Side chains at the interface of a minibinder and a bacterial phosphatase

A tryptophan, grouped with a phenylalanine, an alanine and a methionine in a nonpolar patch, marks the binding site on this target, the low molecular weight protein-tyrosine-phosphatase from Paraburkholderia. The binder has 94 residues and pairs its third strand with the target's backbone. All structures and binding outcomes here are computational estimates, and none has been measured.

Target sequence: MSTSVLVLCDGNLCRSPMAAGILAHRLPELSVASAGIGAVVGHRADPLARELLIERGIDIDGHIARQVTLSMVTDATVIFVMTDVQKRFFESRYPFSTGRVFRLGHHRGIDVIDPYRKDRSVFEHVLSTIDTALDDWYVALREMNATVM

Starting binder sequence: MSSREVAEYLEAIVREARKRLPPDMGISLNIIEVEDRSGEPRIIYRIKLVGRRGRIWIIFLDEEEVLRDPEEARRAIEKFVDGFLAAEEAEARR

Backbone model:
């Protein structure tokens, strides 16, 4: 049996591609995917997102924005969203997901702000927030796959 | 509540949830000890549901959240189990 993580933001251009890329890089044994709640379907990740990730050796050039689907939600083991508003909206839209949808910044009570159409410094701040949030989740997510003896 | 009492509380909830699951589905509780940034220990509870076709859902509960509102933790677990059973039922109809 394998576990999968679904990472959501609105457009699936900036926050969720970066967060998914970083998570997959840190924990390559996890199945990590991303999608958008209101995705800009068919578009690549934001140029700044791609640039900043490649500077870390993480390649998200193959990312294509896609709309979250019911099957993605039902198949995901755990779901991350970027903001509390997104969490409430998502749980309202998909009530059966309640209990396994988490704000990425849950442990610090913070949102990951939307950097879309902002300059590099805002993207760097967002990336730092994502790093901090994933640090807080690291042990729990690593233990998620520890069911093999 | 103590850490022992939180674990016993969640174990009881999981035991009740087990009764709602068919024999070919699973539910388990794991205790994960981590350190926060200041080096203080904290406990995360992981409850995993496993379905007939290998579907896996996980809910994480910080011990501090359970201590703050044990009834909300119980309701969250119950909704999590409800949703899982609904997803398994929907899959079976296809």
């Amino acid at each position: 049996m394998s576990t999968s993580v679904l990472v959501l933001c609105d457009g699936n251009l900036c926050r969720s591609p970066m967060a998914a890329g970083i998570l997959a890089h840190r924990l390559p044994e996890l199945s990590v995917a991303s999608a958008g709640i209101g995705a800009v379907v068919g578009h690549r990740a934001d140029p700044l997102a791609r640039e900043l990730l490649i500077e870390r050796g993480i390649d998200i050039d193959g990312h294509i924005a896609r709309q979250v689907t019911l099957s993605m939600v039902t198949d995901a083991t755990v779901i991350f969203v970027m903001t509390d508003v997104q969490k409430r909206f998502f749980e309202s839209r998909y009530p059966f997901s309640t209990g396994r949808v988490f704000r990425l910044g849950h442990h610090r009570g913070i949102d990951v702000i939307d950097p879309y159409r902002k300059d590099r410094s805002v993207f760097e701040h967002v990336l730092s927030t994502i790093d901090t949030a994933l640090d807080d989740w690291y042990v729990a997510l690593r233990e998620m796959n520890a069911t093999v003896m | 509540m103590s850490s022992r009492e939180v674990a016993e509380y969640l174990e009881a909830i999981v035991r009740e949830a087990r009764k709602r699951l068919p024999p070919d589905m699973g539910i388990s509780l794991n205790i994960i000890e981590v350190e926060d940034r200041s080096g203080e220990p904290r406990i995360i509870y992981r409850i995993k549901l496993v379905g007939r076709r290998g579907r896996i859902w996980i809910i994480f509960l910080d011990e501090e959240e359970v201590l703050r509102d044990p009834e909300e933790a119980r309701r969250a677990i119950e909704k999590f189990v409800d949703g899982f059973l609904a997803a398994e039922e929907a899959e079976a109809r296809r």

Each round makes two substitutions in the running best, which is initially the starting binder.

Round 1. F80Y and G83A alter the binder's third helix, where Phe80 rests against target Gly99 and Arg100, and Gly83 grazes target Phe96. The pair is predicted to impair binding and is dropped. Ala83 now meets target Phe96, but Tyr80 keeps only target Arg100, and hydrogen bonds shift elsewhere. The added hydroxyl or methyl may nudge the helix out of place.

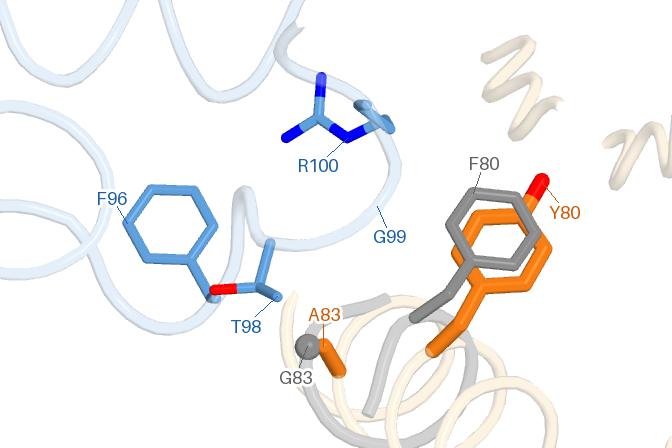
F80Y and G83A beside target Phe96, Gly99 and Arg100, with old side chains gray, new ones orange and target residues blue. Here and below, any dashes link polar atoms that lie close in one sampled model; the text follows the consensus of the predictions, so the two can differ.

Round 2. Binder Phe60 lies against target Phe102, Trp137, Ala140 and Met144, while binder Lys79 touches target Thr98. With F60P and K79R, the modelled interface deteriorates sharply, and the start remains the running best. The variant cannot be placed reliably. Proline is the likelier cause, since it removes an aromatic ring from the nonpolar patch and lacks the backbone NH used in strand pairing.

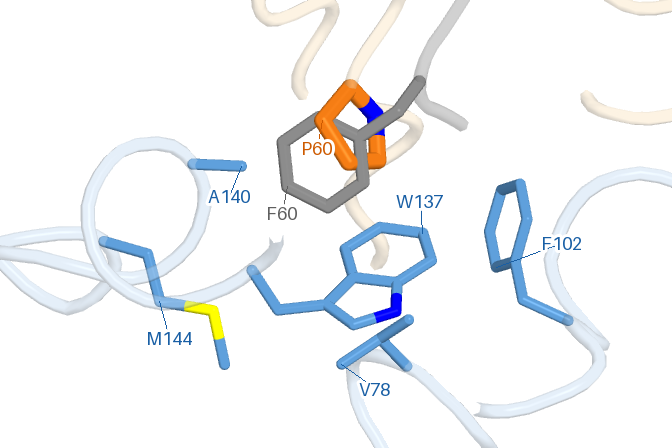
F60P with target Val78, Phe102, Trp137, Ala140 and Met144.

Round 3. R55G replaces a binder arginine that forms a salt bridge with target Asp75 and a hydrogen bond with the backbone of target Thr74. F80D replaces the ring against target Gly99 and Arg100. A large predicted loss rules the pair out. No dependable bound arrangement emerges, perhaps because polar anchoring and nonpolar packing disappear together.

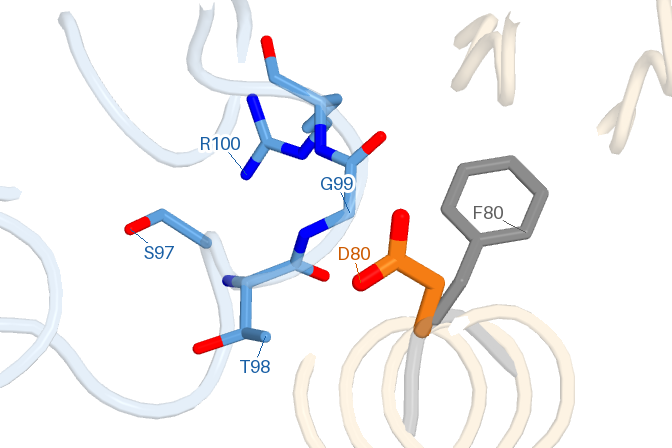
F80D, laid onto the earlier design's pose, near target Thr98, Gly99 and Arg100.

Round 4. K48H and I56S change binder Lys48, which brushes target Met144 and Thr147, and Ile56, which leans on target Thr3 and Thr77. By the model, this variant is less likely to bind, and it is set aside. His48 touches target Thr147, while Ser56 keeps the backbone hydrogen bond to target Thr77 but loses the packing. Side-chain bulk at 56 may therefore add something beyond backbone pairing.

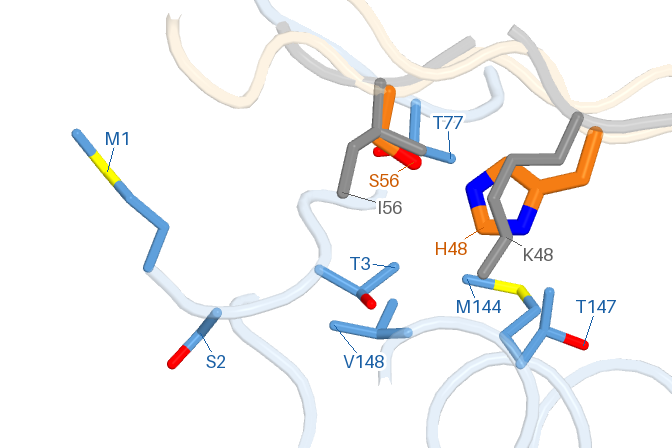
I56S and K48H with target Thr3, Thr77, Met144 and Thr147.

Round 5. W57Q and I58L fall in the binder's third strand. Trp57 contacts target Phe96 and Arg100 and hydrogen-bonds to the backbone of Thr74. Binder Ile58 pairs backbones with target Thr77 and nestles against Thr77, Val78 and Met144. The substitutions are predicted to impair binding severely and are discarded. The model finds no convincing placement. Glutamine has no broad ring, and leucine favors strands less than isoleucine does, so either could contribute.

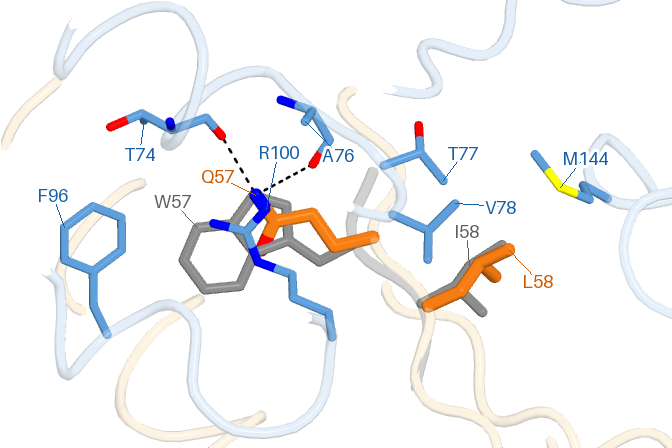
W57Q and I58L with target Thr74, Thr77, Val78, Phe96, Arg100 and Met144.

Round 6. R46E reverses the charge of binder Arg46, which hydrogen-bonds to the backbone of target Glu143, and I58H replaces the isoleucine against target Thr77, Val78 and Met144. The predicted loss is large, leaving the running best unchanged. No contacts can be assigned with confidence. Plausibly, glutamate is repelled by target Glu143, and histidine is too polar for its neighbors.

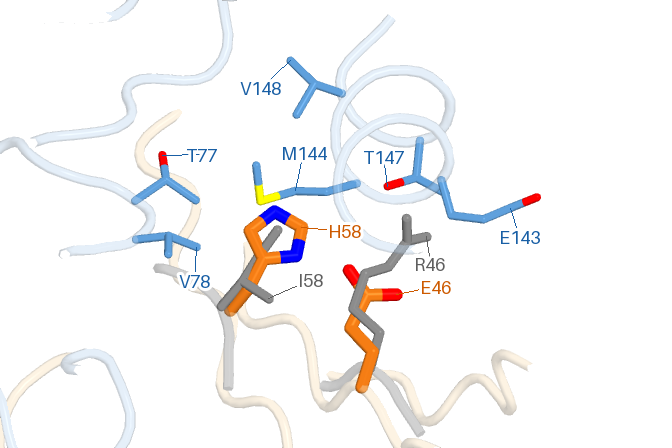
I58H and R46E with target Thr77, Val78, Glu143 and Met144.

Round 7. D36L and G83D replace binder Asp36, which has no steady target partner, and Gly83, which skims target Phe96. The modelled interface improves, and this variant becomes the running best. Leu36 settles against target His107 and Asp136, and binder Asp83 against target Phe96. Binder Ile44 also gains target His107, while Ile32 shifts from target Glu143 to Ala140. Leucine probably suits an acidic neighbor better than aspartate does, although either substitution could supply the gain.

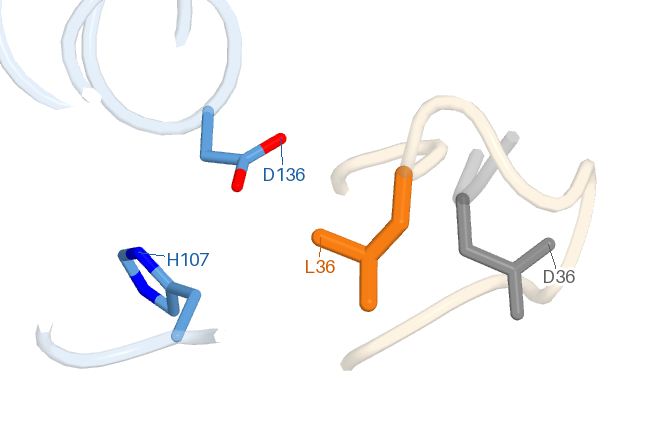
D36L with target His107 and Asp136.

Round 8. Binder Val34 sits against target Val139, and binder Phe80 against target Arg100. V34N with F80Y makes the design much less likely to bind, by the model, and neither is kept. Asn34 trades its packing for a hydrogen bond to the backbone of target Asp136, while Tyr80 retains target Arg100. Binder Ile58 loses target Val78, and binder Glu65 loses target His106. Giving up the valine contact may be costly, but F80Y also features in the predicted loss of round 1.

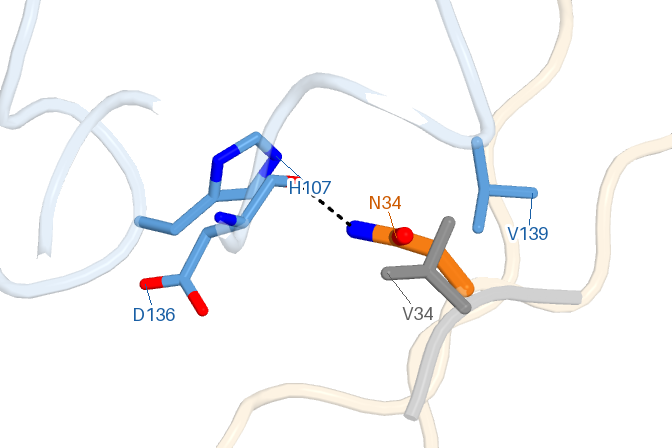
V34N with target His107, Asp136 and Val139.

Round 9. K48F and K79H replace binder lysines that, in the running best, hydrogen-bond to the target backbone at Met144 and Pro95 respectively. The modelled interface deteriorates greatly, so both lysines stay. The binder docks differently, with Phe48 against target Ala140 and Met144 and His79 lacking a steady partner. The long, flexible lysines may help set its orientation.

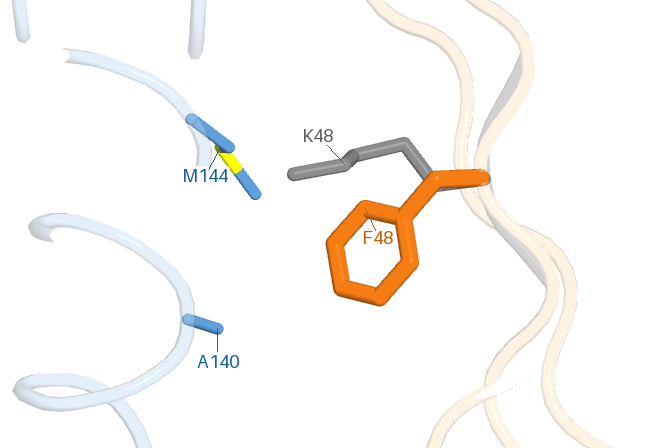
K48F with target Ala140 and Met144, the old binder laid onto the new pose.

Round 10. R42S and A87Y alter binder Arg42 and Ala87, which make only glancing contact with target His107 and Thr74 respectively. Predicted binding is essentially unchanged, and the running best stands. Ser42 has no steady contact, Tyr87 touches and hydrogen-bonds to target Thr74, and binder Asp62 gains a hydrogen bond to target His107. These additions may merely replace bonds to water, or the two substitutions may offset each other.

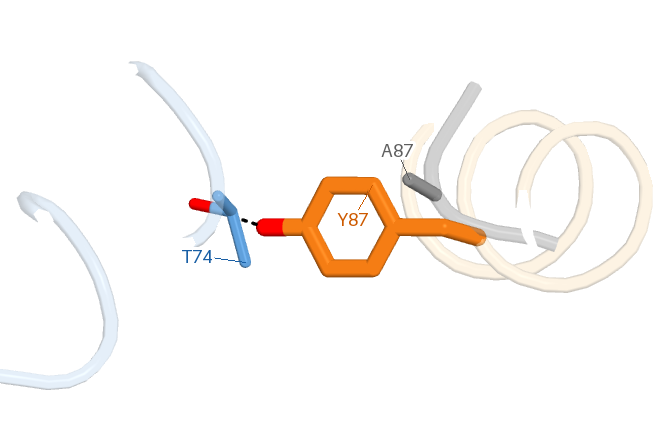
A87Y with target Thr74.

Round 11. V34Y enlarges the binder residue against target Val139. W57F shrinks the one that contacts target Thr74, Phe96 and Arg100 and hydrogen-bonds to the Thr74 backbone. The result is a large predicted loss, and the pair is dropped. The binder's position becomes uncertain. Tyrosine may crowd a space suited to valine, while phenylalanine lacks tryptophan's breadth and ring NH.

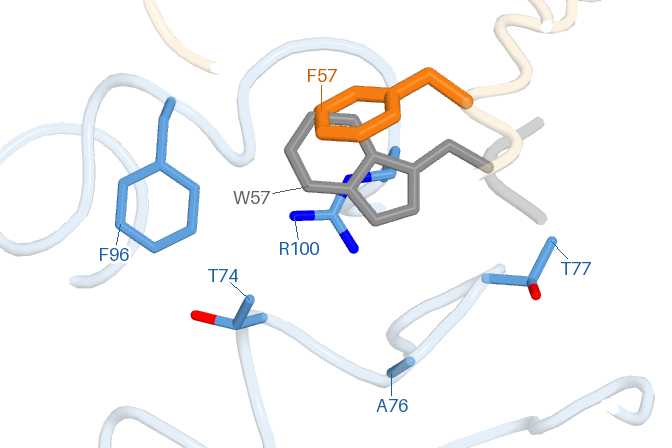
W57F with target Thr74, Phe96 and Arg100.

Round 12. W57S and E65S put serines in place of binder Trp57, which lies among target Thr74, Phe96 and Arg100, and binder Glu65, which hydrogen-bonds to target His106. By the model, binding becomes far less likely, and neither is carried forward. No trustworthy complex results. Serine is probably too short to reach either set of partners.

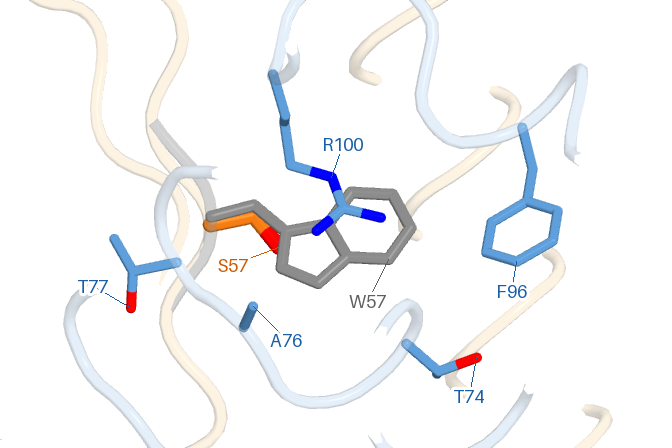
W57S, laid onto the earlier design's pose, near target Thr74, Phe96 and Arg100.

Round 13. I56Y and W57Y replace binder Ile56, which touches and hydrogen-bonds to target Thr77, and the tryptophan beside target Thr74, Phe96 and Arg100. Together they are predicted to impair binding greatly, so the running best stays. The model settles on no reliable arrangement. An aromatic ring alone may not stand in for tryptophan, or tyrosine may be too bulky at 56.

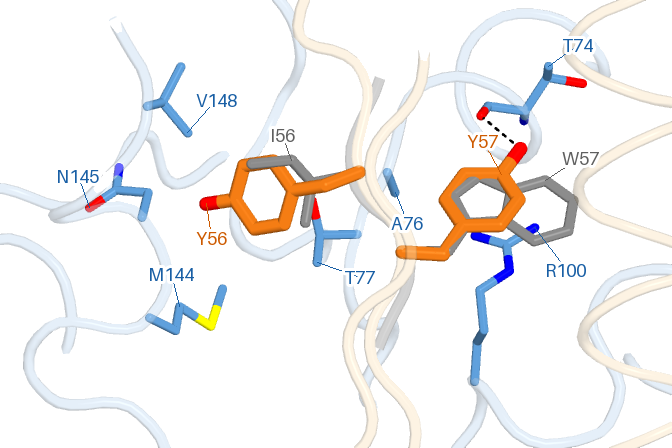
W57Y and I56Y with target Thr74, Thr77, Arg100 and Met144.

Round 14. E33P changes binder Glu33, which just reaches target Val139. R37S changes a binder loop arginine that now lies against target Thr132 and Asp135, with a hydrogen bond to the first and a salt bridge to the second. The pair brings a predicted gain and joins the running best. Pro33 remains peripheral, while Ser37 hydrogen-bonds to target Arg108 and Asp136 and also reaches Asp136 through its backbone. A small neutral residue may let the loop approach target Arg108 without repulsion, though proline could also help by stiffening the chain.

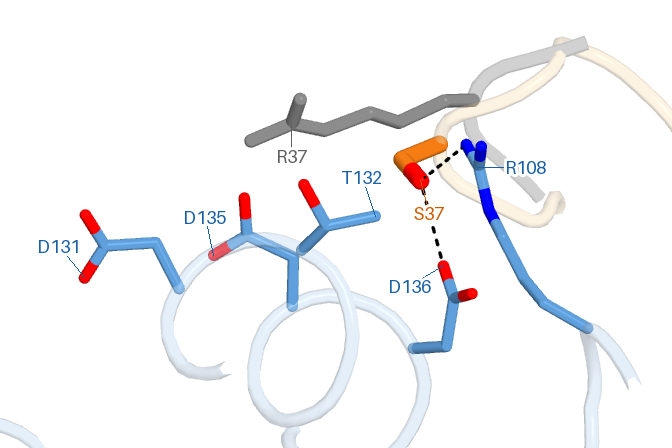
R37S with target Arg108, Thr132, Asp135 and Asp136.

Round 15. R46G removes a binder side chain that touches target Met144 and hydrogen-bonds to the target backbone at Ala140 and Arg142. D62F replaces a binder aspartate hydrogen-bonded to target His106. The substitutions are predicted to improve binding, and both are carried forward. Phe62 nestles among target Phe102, His106, His107 and Trp137, while Gly46 hardly reaches target Met144. Binder Asn30 gains target Met144 and Thr147, and binder Ser28 gains target Met149. Filling the aromatic cluster is a likely explanation, but removing the arginine may also make room for the target's tail.

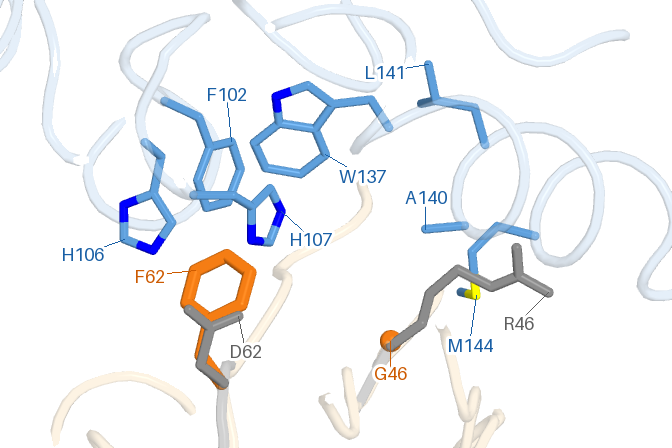
D62F and R46G with target Phe102, His106, His107, Trp137 and Met144.

Round 16. L36E and W57F change binder Leu36, against target His107 and Asp136, and binder Trp57, which touches target Arg100 and hydrogen-bonds to the Thr74 backbone. The modelled interface deteriorates, and the variant is set aside. Glu36 has no steady contact, and Phe57 keeps target Arg100 without the hydrogen bond. Binder Ser37 also loses its bonds to target Asp136, which may repel the new glutamate. Because W57F still permits a modelled complex here, V34Y may explain the larger loss in round 11, although the backgrounds differ.

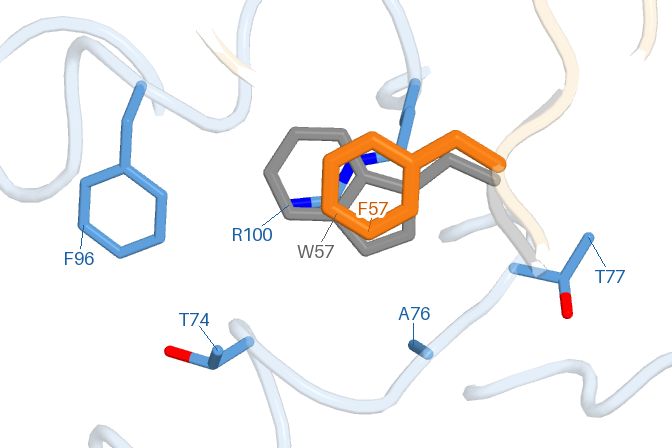
W57F with target Thr74, Phe96 and Arg100.

The best design overall comes from round 15 and carries E33P, D36L, R37S, R46G, D62F and G83D. By the model, it is far more likely to bind than the start, and its interface is predicted with confidence.

Final binder sequence: MSSREVAEYLEAIVREARKRLPPDMGISLNIIPVELSSGEPRIIYGIKLVGRRGRIWIIFLFEEEVLRDPEEARRAIEKFVDDFLAAEEAEARR

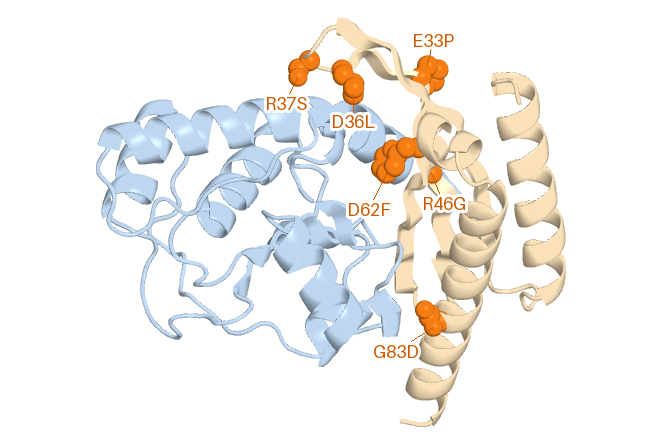
The whole final complex, with the target pale blue, the binder pale orange and side chains that differ from the start as orange spheres.

The predictions favor a binder strand paired with target Thr77, carrying branched nonpolar side chains at 56 and 58, arginine at 55 beside target Asp75, and tryptophan at 57 for both packing and a hydrogen bond. They favor phenylalanines at binder positions 60 and 62, facing target Phe102 and Trp137. Along the target helix that holds Asp136 and Val139, the preferred binder has a compact valine at 34, a nonpolar leucine at 36 and a small polar serine at 37. Binder lysines at 48 and 79 reach the target backbone, and phenylalanine at 80 rests on target Arg100.

Since substitutions come in pairs, each single-position preference is an inference. With that caution, the predictions argue against proline at binder position 60, replacing Trp57, swapping nonpolar contacts for polar ones, and placing an acidic side chain at binder position 36, next to target Asp136.